Substitutions in a nanobody directed at a Campylobacterales baseplate assembly protein

The target was a baseplate assembly protein from Campylobacterales, possibly a single domain of it.

Target sequence: MKTYQASLEESLKRILETPLGSRVMLPEFGSKLYLLIDRKLDESFKLDFYRYVAEAVEKWEKRIKIERVVLEEVLDSKISYTLYFTNNSSFNGVLNV

Starting nanobody, numbered sequentially along the chain: DVQLVESGGGLVNPGGSLRLSCAASGRTSSDYIMGWFRQAPGKEREFVVAIYRDIELPDAVSLEGRFTISRDNAKNTVYLQINSLRPEDTAVYYCASVRSGSGDGGISKNSLAYWGQGTLVTVSS

In silico complex, binder last:
């Protein structure tokens, strides 16, 4: 009997887009990415972005392992990024800030 | 405490390659971000690339594809491979280790940091 599982893409979106503490029944689920809203774009911002993505994905998505995190583009309201995995696949994401 | 020793710098022709090493000794942790910074004469130190656990964290300079970071956990060593060297890459390259801060907002002036002494890379023109 096969168990139901969310697609990898669905899972990653939920992990990265859910602010920590926002789920009443599982407040540790999600990421710290919401802390980047309204922050100055500098080296501290970039390293925090990288760390928050890595921490959240490694904690909650065990089916993959991230090899590289790339910031593609940062505009006034959006951060575009790509996660590369050790199995040579990738995930393109957008964070609204 | 952590000591960081860079090596592998030198004089290189344009288009050449170098591999820099950063050997860490003392107490280290997988929660440390290990990274490379560089400082050209008369300029401020700038971030190049980091690695967190086994994840590469590039900055814009390294996205050109000329800089690659890797880690050998058995040797407690981080490497920076620099290809297609250009005169503007001339700088002192520093290895740094920054402890991951929980709830502190990341790498800031309040983060613990350990720095190496640097290794000079000179690209002739």
């Amino acid at each position: 009997m096969k168990t139901y599982q969310a697609s990898l893409e669905e899972s990653l979106k939920r992990i990265l887009e859910t602010p920590l503490g926002s789920r009443v029944m599982l407040p540790e689920f999600g990421s710290k990415l919401y802390l980047l809203i309204d922050r100055k774009l500098d080296e501290s911002f970039k390293l925090d972005f990288y760390r928050y993505v890595a921490e959240a994905v490694e904690k909650w998505e065990k089916r993959i392992k991230i090899e590289r995190v790339v910031l593609e583009e940062v505009l006034d309201s959006k951060i575009s990024y790509t996660l590369y995995f050790t199995n040579n696949s990738s995930f393109n994401g957008v964070l609204n800030v | 405490d952590v000591q960081l020793v860079e090596s592998g710098g030198g004089l290189v022709n344009p288009g050449g390659s170098l591999r820099l090493s950063c050997a860490a000794s003392g107490r280290t942790s997988s929660d440390y971000i290990m990274g490379w910074f560089r400082q050209a004469p008369g300029k401020e130190r700038e971030f190049v690339v980091a690695i967190y656990r086994d994840i590469e964290l590039p900055d814009a300079v390294s996205l050109e594809g000329r800089f690659t970071i890797s880690r050998d956990n058995a040797k407690n060593t981080v490497y920076l491979q620099i290809n297609s060297l250009r005169p503007e890459d001339t700088a002192v390259y520093y290895c740094a280790s920054v402890r991951s801060g929980s709830g502190d907002g990341g790498i800031s002036k309040n983060s613990l940091a350990y720095w190496g002494q640097g290794t000079l890379v000179t690209v002739s023109s």

All structures and effects on binding described here were computed from a model of the interface, and none was measured.

Round 1 combined D59H in the binder's CDR2 with G105Y in its CDR3. D59 had formed a salt bridge with target K46 while lying near the like-charged E43, and G105 had grazed target R39 and D48. The variant was far less likely to bind, by the model, and the starting design remained the incumbent. No reliable pose emerged, so loss of the acid and added bulk in CDR3 were both possible causes.

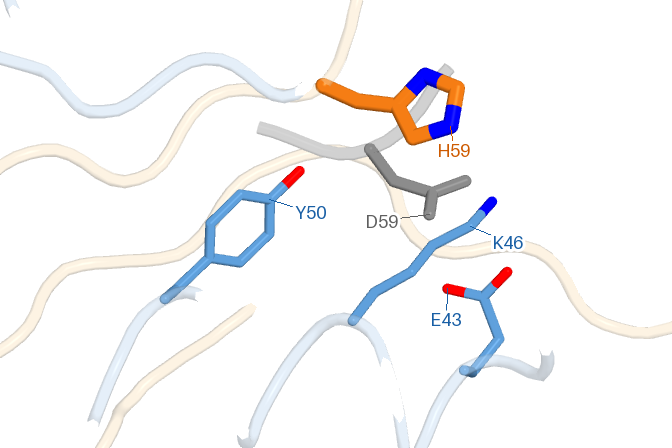
D59H near target E43, K46 and Y50, with the old side chain in gray, the new one in orange and target residues in blue. Only one of the repeated predictions is pictured each time, with dashes for its possible hydrogen bonds; the text goes by what most predictions agree on, which may be fewer bonds.

Round 2 introduced L57M and P58G in CDR2. L57 had rested against target Y50 and V69, while P58 lay against R68 and V70 and hydrogen-bonded to Y50 through its backbone. The modelled interface improved, and both substitutions were carried forward. M57 and G58 kept the Y50 contacts, G58 formed backbone hydrogen bonds with V69 and L71 of the target strand, and binder A60 paired with L71 as well. Proline lacks an amide hydrogen and restricts the backbone, so its removal probably let the loop extend along the strand, although methionine may have contributed.

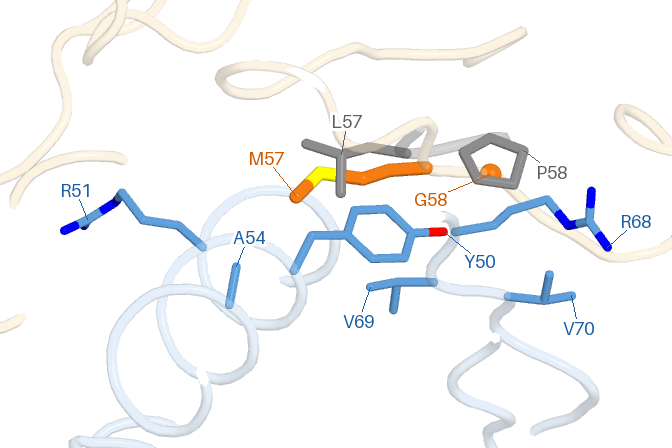
L57M and P58G with target Y50, R68, V69 and V70.

Round 3 tested D59E and S108M. D59 now had a hydrogen bond to target Y50 alongside its K46 salt bridge, and S108 in CDR3 brushed target R39, S44 and D48. Computed binding was essentially unchanged, and neither substitution was kept. E59 preserved the salt bridge and reached L71, while M108 found no consistent partner. The longer acid appeared to be an adequate replacement.

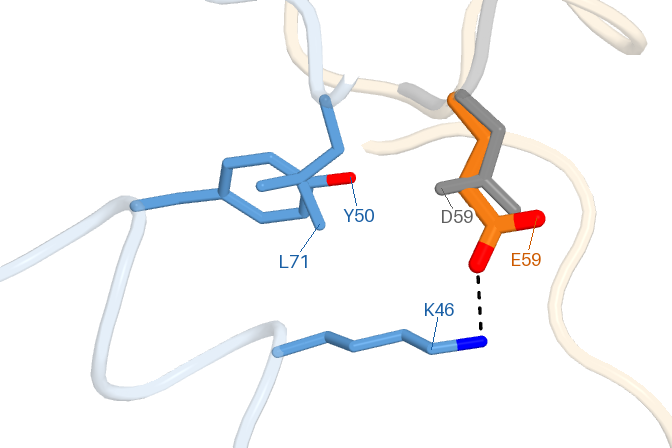
D59E with target K46, Y50 and L71.

In round 4, D59N replaced the same acid, the partner of target K46 and Y50, and S102L replaced a CDR3 serine that skimmed target R51. The predicted effect was negative. N59 made only faint contacts and L102 merely grazed target K32. Asparagine resembles aspartate in shape but cannot form a salt bridge, which suggested that the charge mattered.

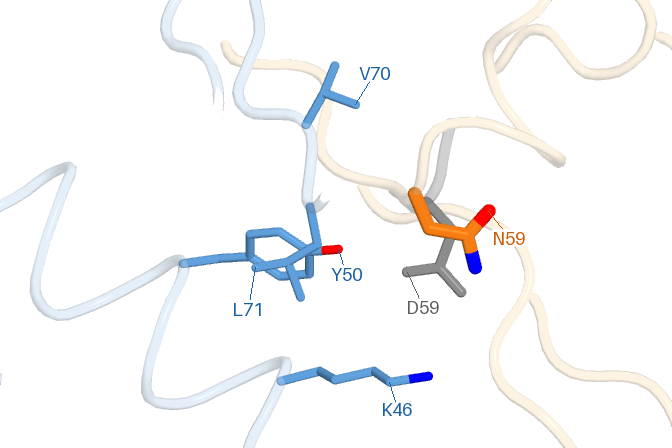
D59N with target K46, Y50, V70 and L71.

Round 5 paired Y52K in CDR2 with D104F in CDR3. Binder Y52 had covered A54 and E55 on the target helix and hydrogen-bonded to E55, while D104 touched target L35. The pair was predicted to weaken binding. K52 traded those contacts for a salt bridge with target E58, and F104 had no lasting contact. An exposed ion pair may have been poor compensation for a ring lying on the helix.

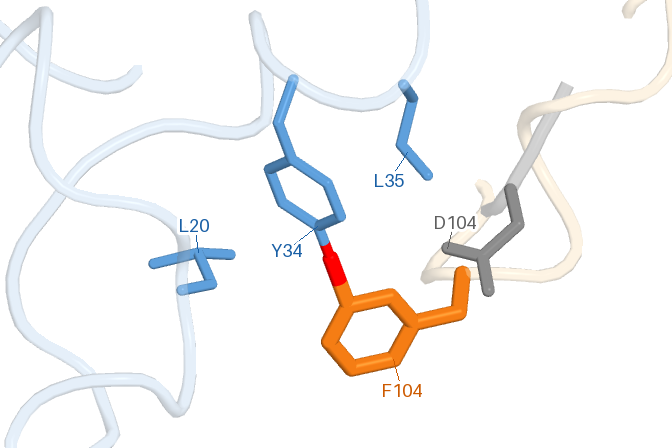
D104F near target L20, Y34 and L35.

Round 6 made M57Y and S102G, at residues that had leaned on target Y50 and brushed target R51, respectively. Computed binding went down. Y57 touched Y50 and V69 and hydrogen-bonded to the Y50 backbone, but binder L63 lost its contact with R68, and G102 had no regular partner. The rigid ring may have fitted between helix and strand less comfortably than flexible methionine.

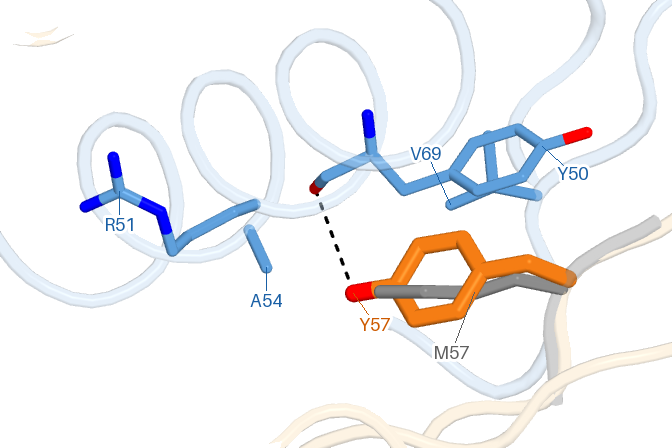
M57Y with target Y50, R51, A54 and V69.

Round 7 altered CDR3 with S100W and I107H. S100 had hydrogen-bonded to target E55, and I107 had lain against target D48 and R51. The modelled interface was about as good as before, and the incumbent stayed. W100 settled against target L47, D48 and R51, whereas H107 only grazed target Y52 and binder I33 lost its R51 contact. Gains and losses may have cancelled.

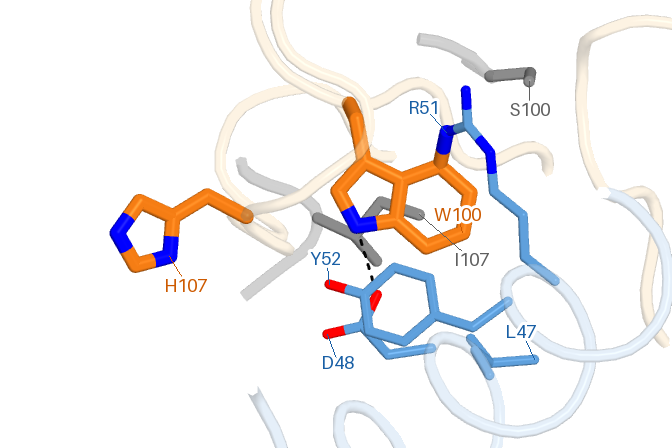
S100W and I107H near target L47, D48, R51 and Y52, with the old binder superimposed on the new pose.

Round 8 brought G105S and S108A to CDR3. G105 had made glancing contacts with target L35, R39 and Y52, and S108 with R39, S44 and D48. The predicted effect was neutral, and the pair was set aside. Neither new residue engaged the target consistently, suggesting that these positions contributed little. Binder D59 lost a hydrogen bond to Y50 without evident cost.

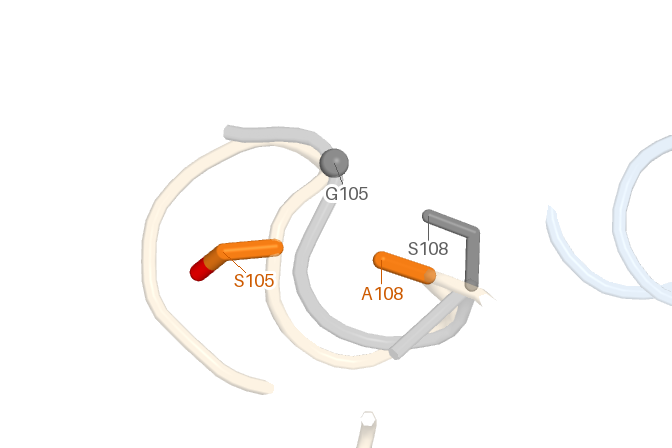
G105S and S108A, with the old binder superimposed on the new pose and no target residue near enough to draw.

Round 9 combined I55E in CDR2 with I107Q. I55 had nestled against target I66 and R68, and I107 against D48 and R51. By the model, this variant was less likely to bind. Binder E55 still touched I66 but sat close to target E58, and Q107 only skimmed R39. Despite some new packing elsewhere, the bonds from binder G58 to Y50 and from D59 to K46 disappeared. Repulsion between the glutamates plausibly disturbed the loop.

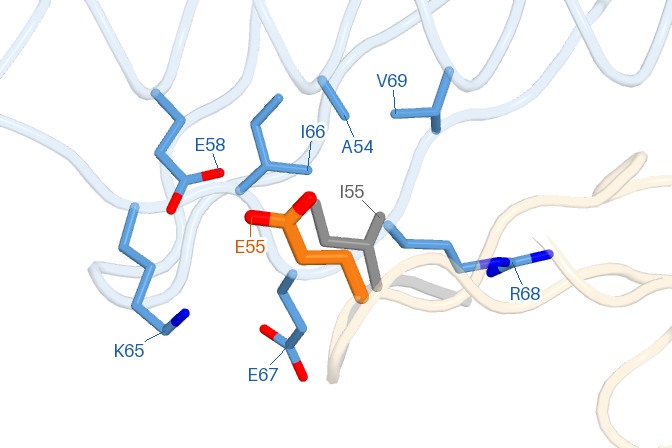
I55E with target A54, E58, I66 and R68.

Round 10 tested Y52R and I55Y, replacing the binder's ring over target A54 and E55 and its isoleucine against I66 and R68. The modelled interface deteriorated. R52 formed a salt bridge with target E58, as lysine had. Y55 spread across helix and strand and hydrogen-bonded to E58, but binder E56 lost its backbone pairing with E67. Broader contact apparently did not make up for the weakened strand pairing and the missing ring at position 52.

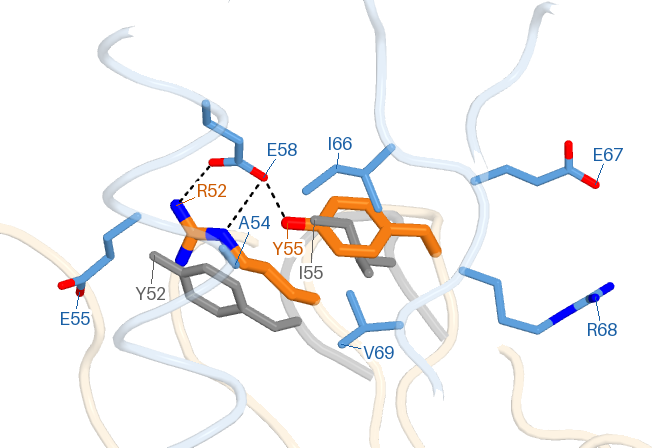
Y52R and I55Y with target A54, E55, E58, I66 and E67.

Round 11 introduced S102Y and G105I, where the old residues had only brushed the target, S102 at R51 and G105 at L35, R39 and Y52. Computed binding held level, and neither was retained. Y102 reached target L20, I105 had no persistent contact, and binder F37 and V98 met target L47. Tolerance of isoleucine at 105 hinted that D59H had been the more damaging change in round 1.

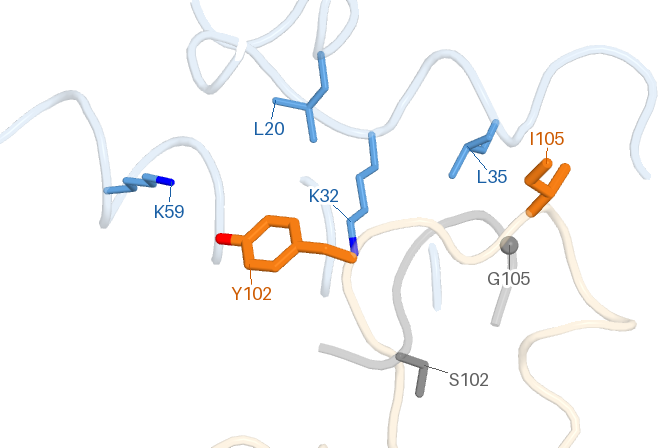
S102Y and G105I near target L20, K32, L35 and K59, with the old binder superimposed on the new pose.

Round 12 paired Y52W with S102G. Binder Y52 had lain over target A54 and E55, hydrogen-bonding to the latter, and S102 had grazed R51. The substitutions were predicted to strengthen binding, and both entered the incumbent. W52 covered the same helix residues without the hydrogen bond, while G102 made no steady contact. The larger ring probably buried more of the helix surface, though an indirect benefit from glycine could not be excluded.

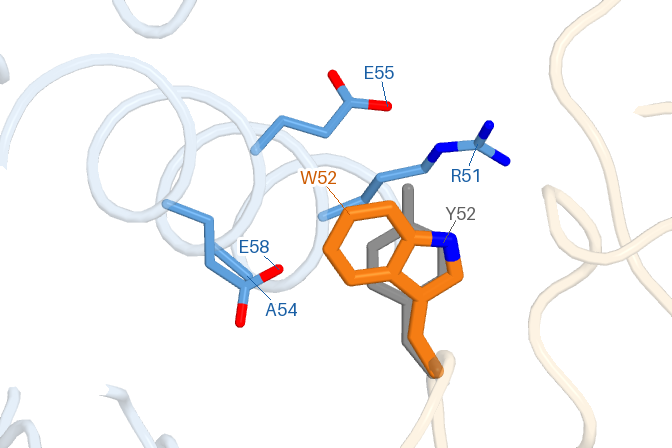
Y52W with target R51, A54, E55 and E58.

Round 13 made R53H and M57L in CDR2. R53 had formed a salt bridge with target E58, and M57 had rested on target Y50. The design became less likely to bind, by the model. H53 scarcely reached E58, while L57 touched Y50 and V69, as it had at the start. Histidine is shorter than arginine and mostly uncharged, making the lost salt bridge a likely cause, though the return to leucine may also have counted.

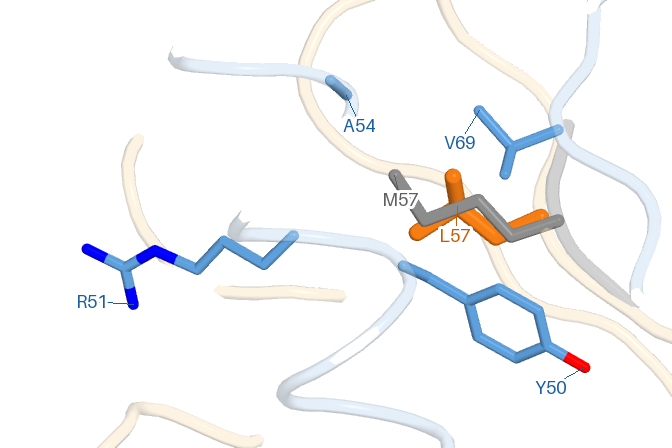
M57L with target Y50, R51, A54 and V69.

Round 14 combined I55L with R99K in CDR3. I55 had fitted against target E58, I66 and R68, whereas R99 had no regular target partner. Computed binding fell sharply. L55 retained only I66, and K99 likewise stayed off the target. The site may favor the branching of isoleucine close to the backbone, but the contacts did not fully explain so large a drop.

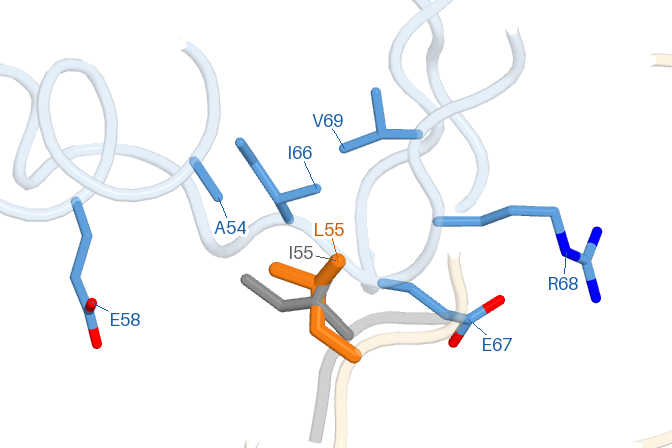
I55L with target A54, E58, I66 and R68.

Round 15 tested D59G and K109R. In this incumbent D59 bonded to target Y50 through its backbone, with no K46 salt bridge, and K109 in CDR3 skimmed target S44. The predicted effect was strongly negative. G59 hardly contacted Y50, R109 had no stable partner, and binder A60 lost both its pairing with L71 and its contact with E72. Glycine may have loosened this end of the paired segment, suggesting that the acid also supported its conformation.

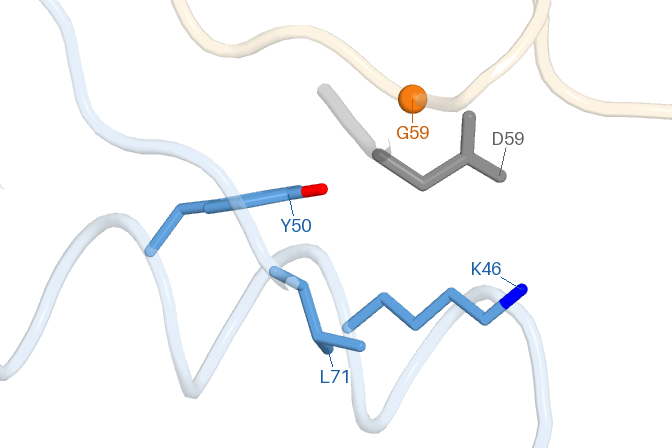
D59G with target K46, Y50 and L71.

Round 16 introduced D31S in CDR1 and G58Y. D31 had brushed target R51, and G58 had made backbone hydrogen bonds with target Y50, V69 and L71. The pair was predicted to weaken binding. S31 lost contact with the target. Y58 preserved the bonds and leaned on R68, but binder I55 and E56 lost their R68 contacts and D59 its bond to Y50. The ring seemed to displace useful neighboring contacts.

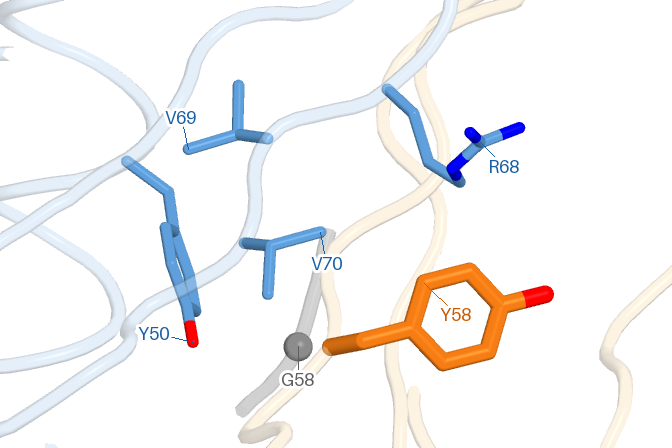
G58Y with target Y50, R68, V69 and V70.

Round 17 made D31E, at the residue grazing target R51, and R99G, at one without a consistent contact. Computed binding stayed about where it was, and the incumbent was retained. Both new residues touched R51 only lightly. That R99 could lose its side chain pointed toward I55L as the main problem in round 14.

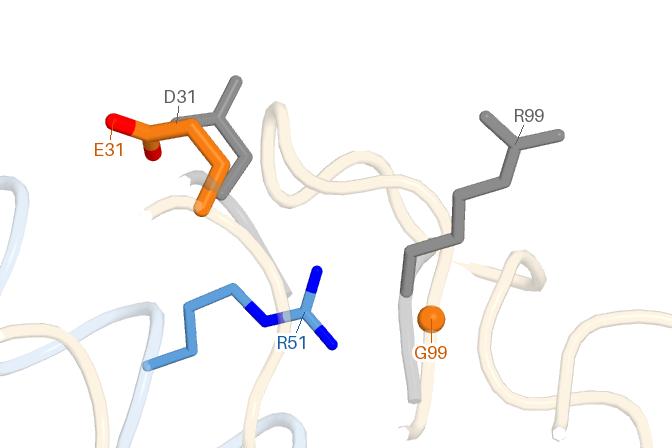
D31E and R99G near target R51.

Round 18 paired I33T in CDR1 with E56Q in CDR2. I33 had lain against target L47 and R51, while E56 paired through its backbone with E67 and V69 and rested on R68. Computed binding went up, and both substitutions were adopted. T33 hydrogen-bonded to R51, and Q56 kept the glutamate's contacts. A small polar residue may have suited the arginine better, and removing a charge near target E67 may also have helped, but the two effects were not separated.

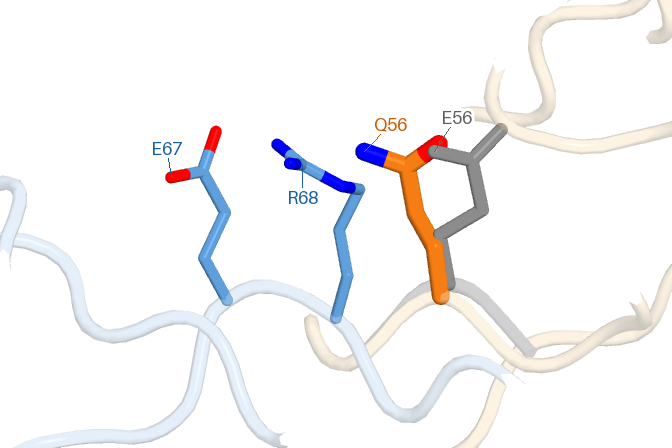
E56Q with target E67 and R68.

Round 19 tested D31K and S108G. D31 now held target R51 through a salt bridge and a backbone hydrogen bond, while S108 had no lasting contact. The modelled interface showed no appreciable change, and neither was kept. K31 retained the backbone bond and G108 remained disengaged, suggesting that this salt bridge was dispensable.

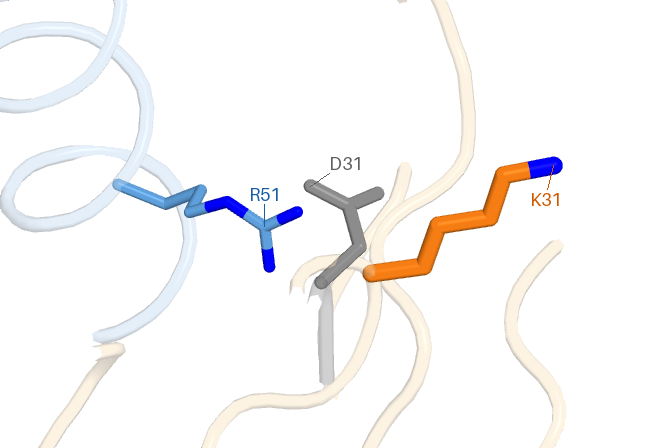
D31K with target R51.

The best design overall was that of round 18, carrying I33T, Y52W, E56Q, L57M, P58G and S102G. It had a confidently modelled interface and was far more likely to bind, by the model, than the starting nanobody.

Final sequence: DVQLVESGGGLVNPGGSLRLSCAASGRTSSDYTMGWFRQAPGKEREFVVAIWRDIQMGDAVSLEGRFTISRDNAKNTVYLQINSLRPEDTAVYYCASVRSGGGDGGISKNSLAYWGQGTLVTVSS

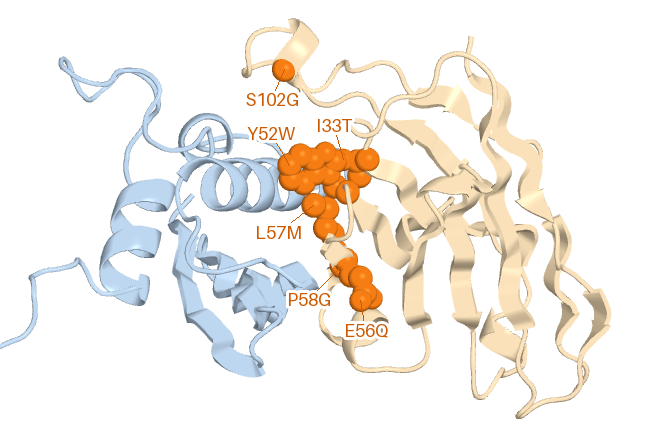
The final complex, with the target in pale blue, the binder in pale orange and the side chains that differ from the start as orange spheres.

The predictions favored a binder whose CDR2 paired with the target strand at E67, V69 and L71 while covering the helix from Y50 to E58. Because substitutions came in pairs, individual preferences remained inferences. The pairing ran through the backbones of binder residues 56, 58 and 60, and fared best with glutamine at 56, glycine at 58 and an acid at 59. Around it, the model preferred a large aromatic at 52 over target A54 and E55, arginine at 53 for E58, isoleucine at 55 against I66 and R68, methionine at 57 on Y50, and threonine at 33 for R51.

The predictions disfavored proline or tyrosine at binder position 58, a basic residue at 52, loss of the acid at 59, and every replacement tried at 53 and 55. Substitutions confined to CDR3 brought no predicted gain, and additional side-chain contacts did not pay when they came at the expense of the strand pairing.